The starting design is a nanobody of 120 residues, set against a perlucin-like protein from Neoheterodontei.

Target sequence: MFGVLVLLSLTGFGYSACPQGWQSDYGHCYQFNTSNRKTWTDAATACRYEDVRAHLVYIDSAEEDLYIVSKLKPLVDTGQSSDKLTSVWIGGEDPVEGAWQWYGTGDPIVEYTNWYPGQPDSGSGDHDEDCVCLVGNHNYLWQDHRCTEPMFYVCDME

Starting design: QVQLQESGGGLVQAGGSLRLSCAASGSTSGIEVMGWYRQAPGKQRELVAAIIGEDHAQYANSVKGRFTISRDNAANTVYLQMNSLKPEDTAVYYCNVERRITRHRPEEYWGQGTQVTVSS

This is the structural model for those sequences.
Amino acid sequence: MFGVLVLLSLTGFGYSACPQGWQSDYGHCYQFNTSNRKTWTDAATACRYEDVRAHLVYIDSAEEDLYIVSKLKPLVDTGQSSDKLTSVWIGGEDPVEGAWQWYGTGDPIVEYTNWYPGQPDSGSGDHDEDCVCLVGNHNYLWQDHRCTEPMFYVCDME
Amino acid sequence: QVQLQESGGGLVQAGGSLRLSCAASGSTSGIEVMGWYRQAPGKQRELVAAIIGEDHAQYANSVKGRFTISRDNAANTVYLQMNSLKPEDTAVYYCNVERRITRHRPEEYWGQGTQVTVSS
């Protein structure tokens, strides 16, 4: 009965197409938003307004990280004097100091990370909770930043 | 806590109409998303329609043009008007509500479900 159990993955294989303008890969649909910059909260809301199942992307493996970066590289103009102009919001947040999590699930960000050296930098001391971005000028490594800063963003859904 | 009271399901012939209601009560401040999912026997539960805020509606492709979602914010009630019903619309329909207390994790609530049966 060796090959029949493998077919369970085929019966769970959806033929659900991604929404128009979204890219299908890795079992997900992604939208790469590099035309307008939004605060982290406005970006999260924009994902929901595209599809109620969508959210700012969670990155939980090196393979997913490399895919997202490969799609961002041709879209983001790097080498600019301000890192923020090359930055891209993802769904990581720190609502309790030092407890980084994916915002929609509350899952802790511990198994896979890709922080820029010296990050996260808790020294910001601001009144807003810190949020996670990819920084194009730093090879899309992760940094924490004020959630109110306008940045590009990536939406995801399964 | 939010309590959900669904009504309006039943048996209808193909081509007919039904209107589902779901009233939210209890701690209703911060309700941001209201919607309907359905599950037919042997299938995964699927989104039918959702409304974000006061007036941003989304629909599954299979129901676009036939179903209309609307919301009465004063009554904390969401409606699903289902027209031109087909046998494949037969399912248990679940009300779903998301209540946002902080900017991070919404609390999610589900109704007990109401049966819709469309006979040919």

Residues are numbered sequentially along each chain, with no antibody numbering scheme. All structures and outcomes here are model predictions, not experimental results.

The binder sits on a target helix and the loops beside it. Its framework residue L47 and CDR2 residues A50, I52 and Q58 gather around target V52, while H56 and Q58 hydrogen-bond to the target backbone at the helix end. In CDR3, E98 forms a salt bridge with target R48, with R100 nearby, and R103, H104 and R105 reach the loops bearing target E93, P95 and T105.

Each step edits the current lead, the best design so far, and is compared with it.

## Step 1: E98Y/R105N

Problem: Does E98Y/R105N raise, lower or preserve binding to the target?

Solution: It sharply lowers predicted binding. Binder E98 pairs with target R48 and binder R105 rests against target T105 and G106, but the variant has no reliable pose. Losing the salt bridge is a plausible cause, though this step cannot separate the edits.

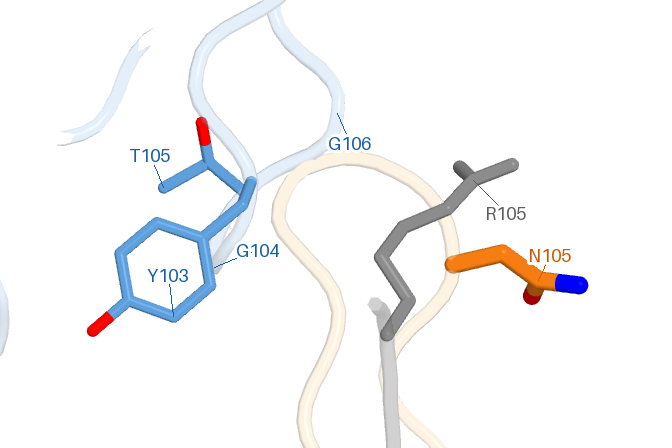
R105N overlaid on the earlier pose near target Y103, G104, T105 and G106, with the old side chain gray, the new one orange and target residues blue. These views use one predicted model apiece and draw its polar contacts as dashes; the discussion ignores those that don't recur across predictions.

## Step 2: V33P/H56S

Problem: Can the V33P/H56S variant out-bind the current lead?

Solution: No, it is predicted to fall far short. Binder V33 grazes target R48 and V52, while binder H56 lies against target Y49 and hydrogen-bonds to its backbone. The variant cannot be placed with confidence. Proline may distort CDR1, and serine is probably too short to replace the histidine ring; either could be responsible.

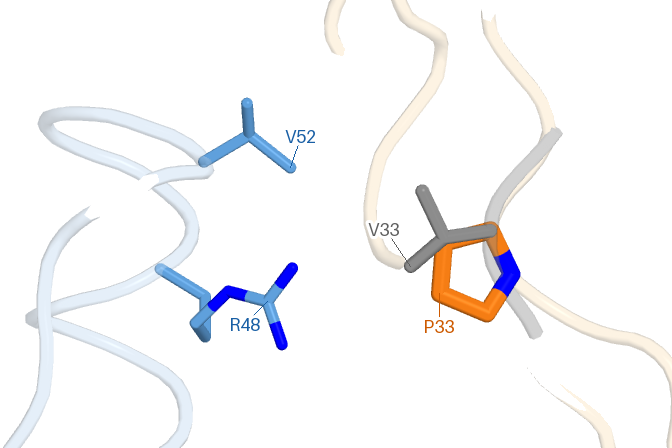
V33P overlaid on the earlier pose, with target R48 and V52.

## Step 3: A50V

Problem: Were the binder to carry A50V, how would it fare?

Solution: Likely on par with the current lead. Valine touches target V52 just as alanine does. There seems to be room for a slightly larger nonpolar group, but no reward for it, and A50 stays.

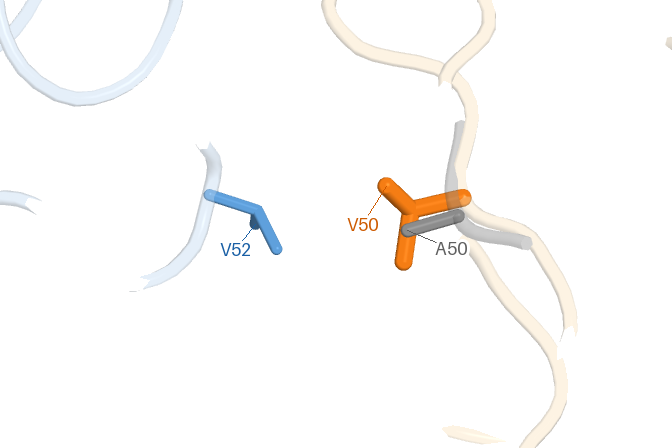
A50V beside target V52.

## Step 4: R103Y

Problem: Does R103Y damage the interface?

Solution: No, binding likely holds. The binder gives up a salt bridge with target E93, and its new tyrosine settles against target W40, T41 and C147. The packing may offset the loss, or the bridge may be worth little. The edit is not kept.

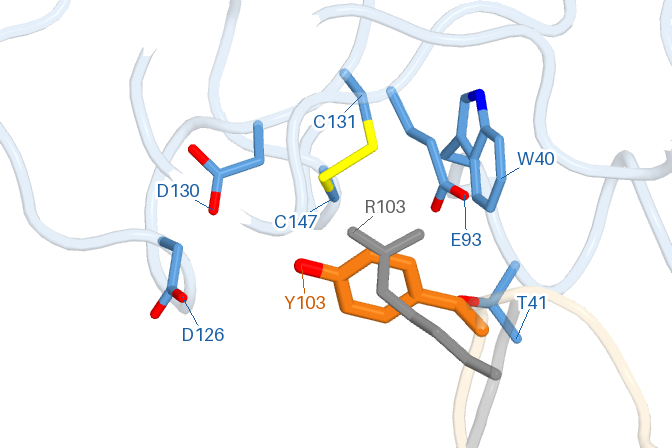
R103Y with target residues including W40, T41, E93 and C147.

## Step 5: A50L

Problem: Does A50L raise, lower or preserve binding?

Solution: It lowers predicted binding by a wide margin. Binder A50 sits against target V52, and with leucine there the pose becomes uncertain. Since valine is tolerated, the likely trouble is size: the longer side chain may crowd a tight space.

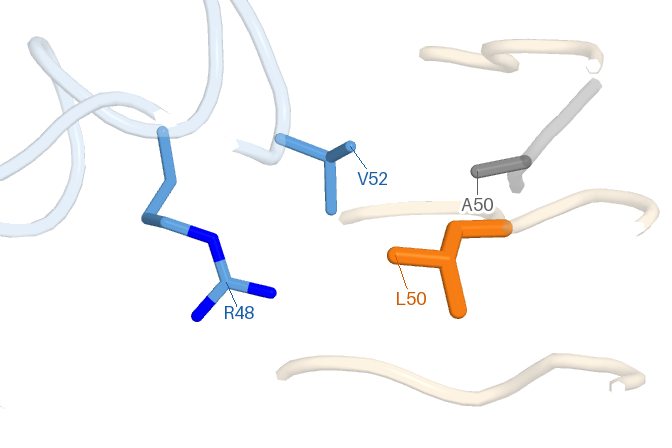
A50L near target R48 and V52.

## Step 6: Q58K

Problem: Can the Q58K variant out-bind the current lead?

Solution: No, its predicted binding is far weaker. Binder Q58 hydrogen-bonds to the backbone of target R48 and V52 and lies against D51 and V52, whereas the lysine variant finds no dependable pose. An amide both donates and accepts hydrogen bonds. Lysine only donates and adds a charge, so it probably cannot reproduce the fit.

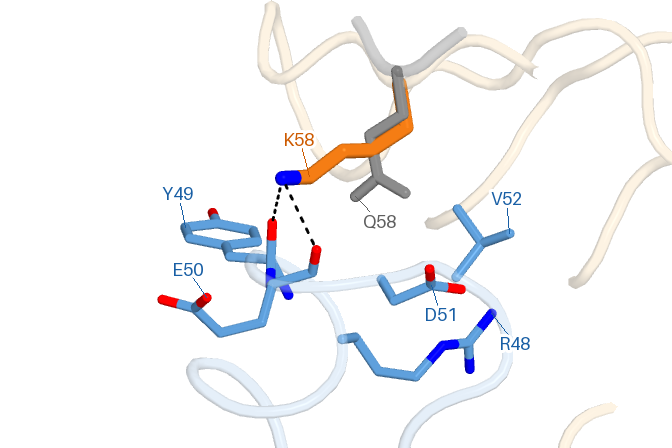
Q58K beside the target stretch from R48 to V52.

## Step 7: I52A

Problem: With I52A, how would the binder compare with the current lead?

Solution: Likely much worse. Binder I52 nestles among target R48, Y49 and V52, and trimming it to alanine leaves no convincing pose. A lone methyl group presumably cannot cover the nonpolar surface these side chains offer.

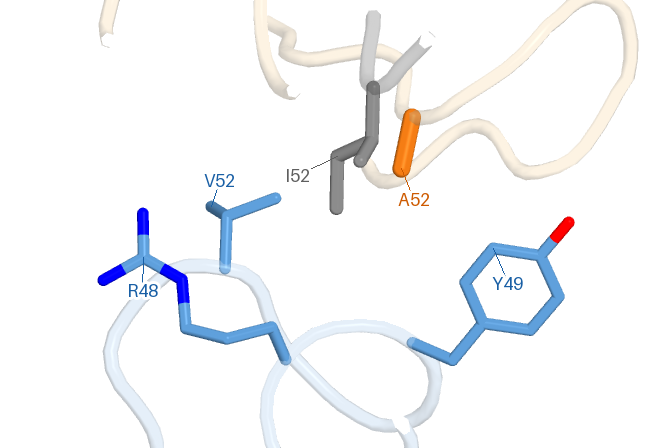
I52A among target R48, Y49 and V52.

## Step 8: A50I/I52P

Problem: Does A50I/I52P harm the interface?

Solution: Yes, binding likely suffers badly. Both original residues press on target V52, with binder I52 also meeting target R48 and Y49, and the variant has no trustworthy placement. Isoleucine may overfill position 50, as leucine seems to, while proline may bend CDR2 and reduce its packing. The blame cannot be divided.

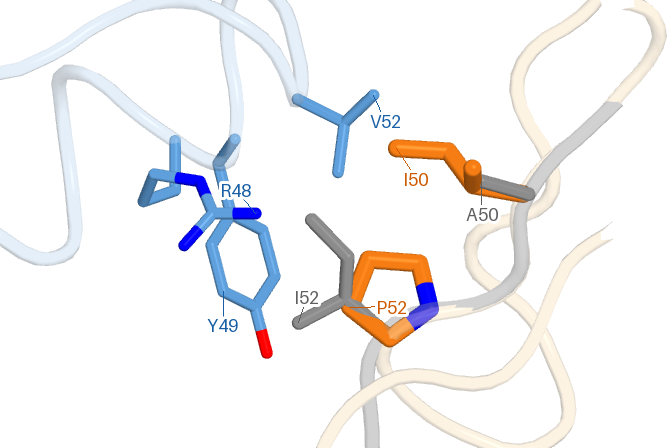
A50I/I52P overlaid on the earlier pose, with target R48, Y49 and V52.

## Step 9: I52K

Problem: Does I52K strengthen, weaken or preserve binding?

Solution: It greatly weakens predicted binding. The isoleucine's fit against target R48, Y49 and V52 gives way to an uncertain pose. Lysine has length, but it lacks branching and would bring a positive charge into a nonpolar contact beside target R48, probably a poor match.

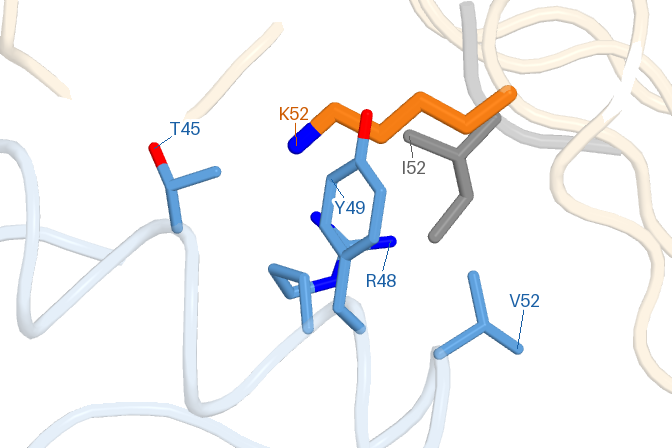
I52K overlaid on the earlier pose, with target T45, R48, Y49 and V52.

## Step 10: V33A

Problem: Can the V33A variant beat the current lead?

Solution: No, it is predicted to fall short. Binder V33 only brushes target R48 and V52, yet the alanine variant loses a reliable pose. Such light contact hardly explains the result; valine may help support neighbouring binder side chains.

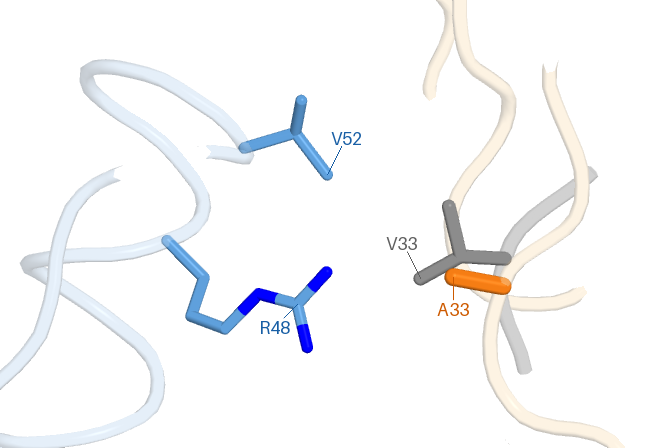
V33A near target R48 and V52.

## Step 11: E98L

Problem: Were the binder to carry E98L, how would it fare?

Solution: Likely far worse than the current lead. Leucine cannot replace the salt bridge from binder E98 to target R48, and no clear pose emerges. Together with step 1, this suggests that the arginine needs a negatively charged partner here.

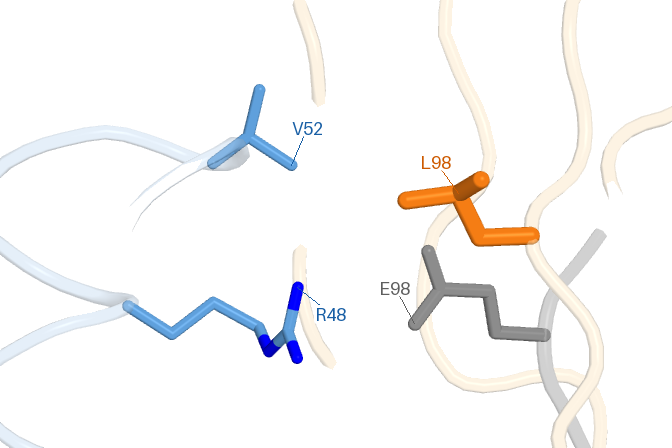
E98L near target R48 and V52.

## Step 12: T102N/R103V

Problem: Does T102N/R103V damage the interface?

Solution: No, binding likely holds. Binder position 102 makes no lasting target contact with either residue. At 103, valine exchanges the salt bridge to target E93 for glancing contact with W40, T41 and E93. That bridge appears dispensable, unlike the one from binder E98. Neither edit is kept.

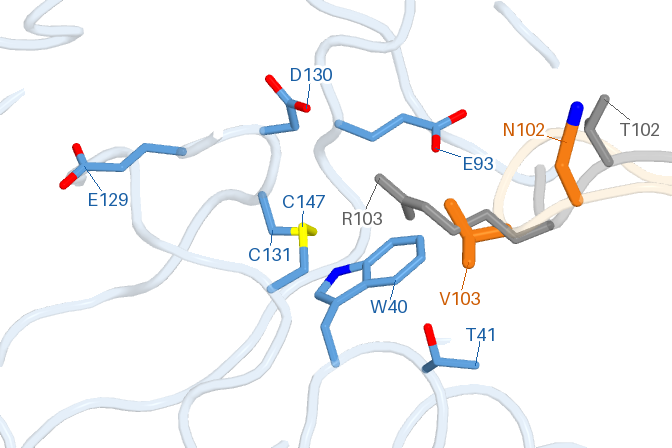
T102N/R103V with target residues including W40, T41 and E93.

## Step 13: R100W

Problem: Does R100W raise, lower or preserve binding?

Solution: It raises predicted binding. Binder R100 holds a positive charge close to target R48, whereas tryptophan lies against that arginine. The gain probably comes from removing repulsion and adding a broad aromatic face, a good partner for arginine. R100W is carried forward in the current lead.

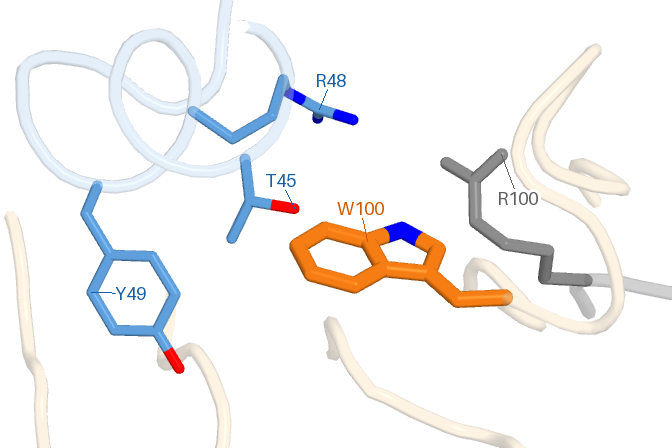
R100W beside target T45, R48 and Y49.

## Step 14: G53P

Problem: Can the G53P variant out-bind the current lead?

Solution: No, it is expected to fall well short. Binder G53 just skims target Y49, and the proline variant cannot be placed reliably. The cause may lie in the backbone: glycine allows turns that proline forbids, and proline has no backbone NH to donate a hydrogen bond.

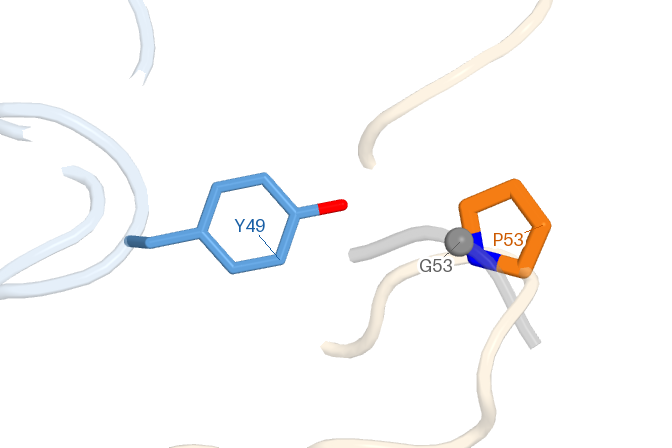
G53P overlaid on the earlier pose, with target Y49.

## Step 15: I52D

Problem: With I52D, how would the binder compare with the current lead?

Solution: Likely much worse. Isoleucine's packing against target R48, Y49 and V52 is again replaced by an uncertain pose. Aspartate might seem a partner for target R48, but with alanine and lysine also faring poorly, this spot appears to need nonpolar bulk more than either charge.

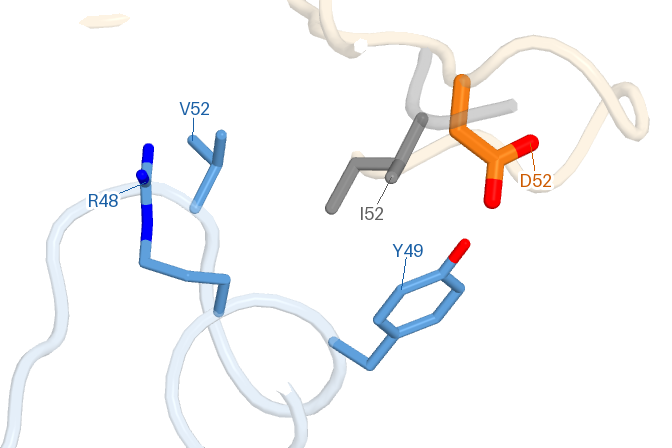
I52D overlaid on the earlier pose, with target R48, Y49 and V52.

## Step 16: R103Y/R105P

Problem: Does R103Y/R105P harm the interface?

Solution: No, binding likely holds. In the current lead, binder R103 touches target T41 and pairs with E93; the tyrosine only grazes target P95 and D128. Binder R105 hydrogen-bonds to the backbone of target T105, while its replacement rests on target G106. Binder P106 also gains contact with target Y103 and G104. This part of CDR3 seems able to trade contacts at little cost, and neither edit is kept.

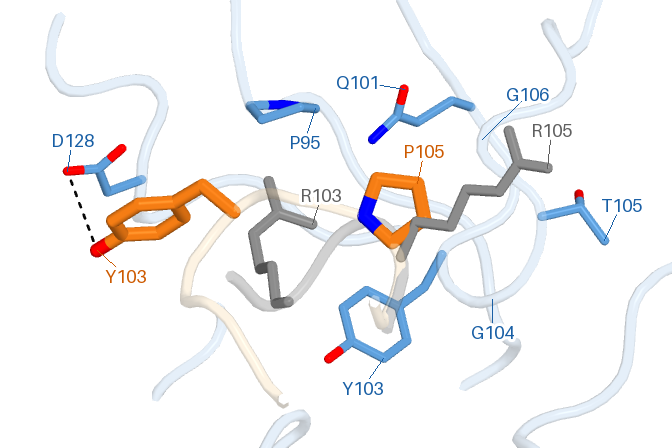
R103Y/R105P with the old binder overlaid on the new pose, near target P95, Y103, G104, T105, G106 and D128.

## Step 17: I52L/D55T

Problem: Does I52L/D55T raise, lower or preserve binding?

Solution: It raises predicted binding. Leucine keeps isoleucine's contacts with target R48, Y49 and V52, consistent with a need for nonpolar bulk. Binder position 55 has no stable target contact before or after, but binder E32 gains a hydrogen bond to target Y49. The loops may settle a little differently, though neither edit can be credited alone. Both join R100W in the current lead.

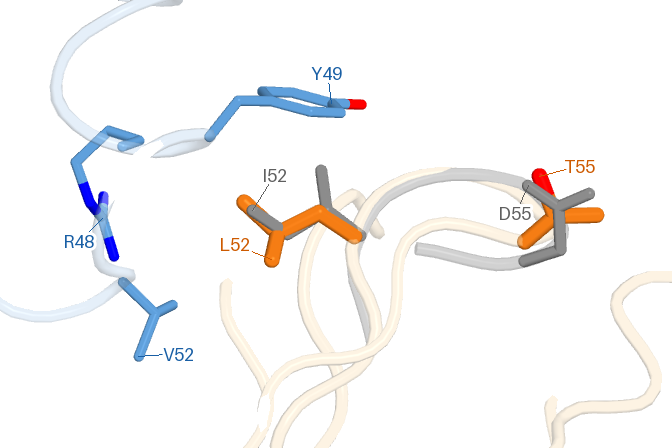
I52L/D55T with target R48, Y49 and V52.

## Step 18: R103P

Problem: Can the R103P variant out-bind the current lead?

Solution: Yes, it is predicted to. Binder R103 now makes only faint contact with target T41, whereas proline sits firmly against it. Tyrosine and valine bring no gain here in earlier designs, so proline may help by stiffening CDR3 in a suitable shape. The edit is carried forward.

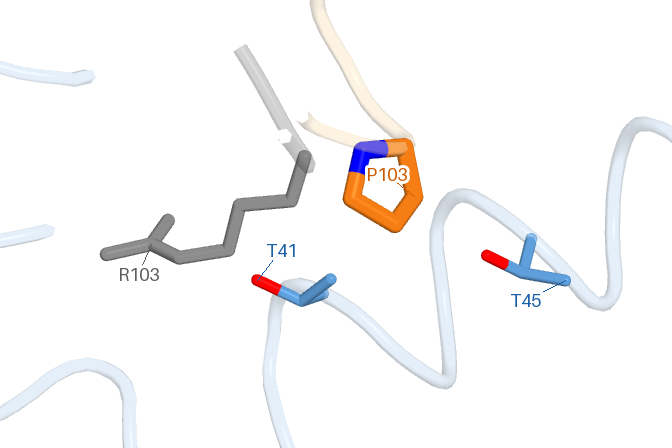
R103P with the old binder overlaid on the new pose, near target T41 and T45.

## The resulting design

The best design overall carries I52L/D55T/R100W/R103P. It has a confidently modelled interface and is predicted to bind far better than the start.

Final design: QVQLQESGGGLVQAGGSLRLSCAASGSTSGIEVMGWYRQAPGKQRELVAAILGETHAQYANSVKGRFTISRDNAANTVYLQMNSLKPEDTAVYYCNVERWITPHRPEEYWGQGTQVTVSS

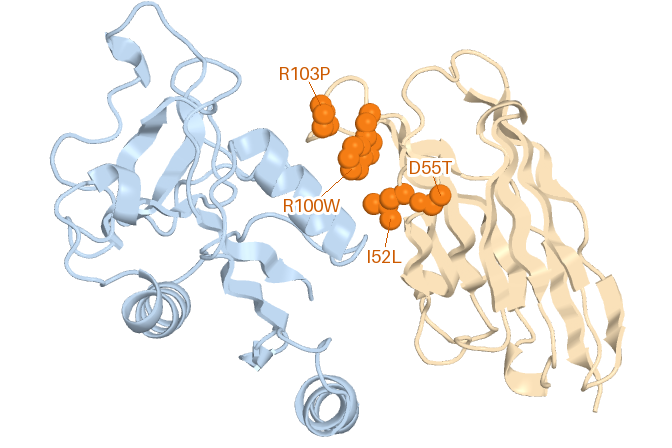
The whole final complex, with the target pale blue, the binder pale orange and side chains that differ from the start as orange spheres.

## What this target wants

The predictions favor a close fit around target R48, Y49 and V52. For R48, they favor an acidic partner at binder position 98 and an aromatic one at 100, where the final tryptophan also covers target T45 and Y49. They favor leucine or isoleucine at binder 52, alanine or valine at 50, valine at 33, glycine at 53 and glutamine at 58 to hydrogen-bond to the target backbone. Binder E32, H56 and the G53 backbone hydrogen-bond to target Y49 in the final model, although E32 and H56 are never tested alone.

The far end of CDR3 appears more forgiving. Proline is favored at binder 103, against target T41, while binder H104 and R105 engage target E93.

The predictions argue against positive charge beside target R48, removing the acid at binder 98, a small or charged residue at 52, leucine-sized bulk at 50, alanine at 33, lysine at 58 and proline at 53.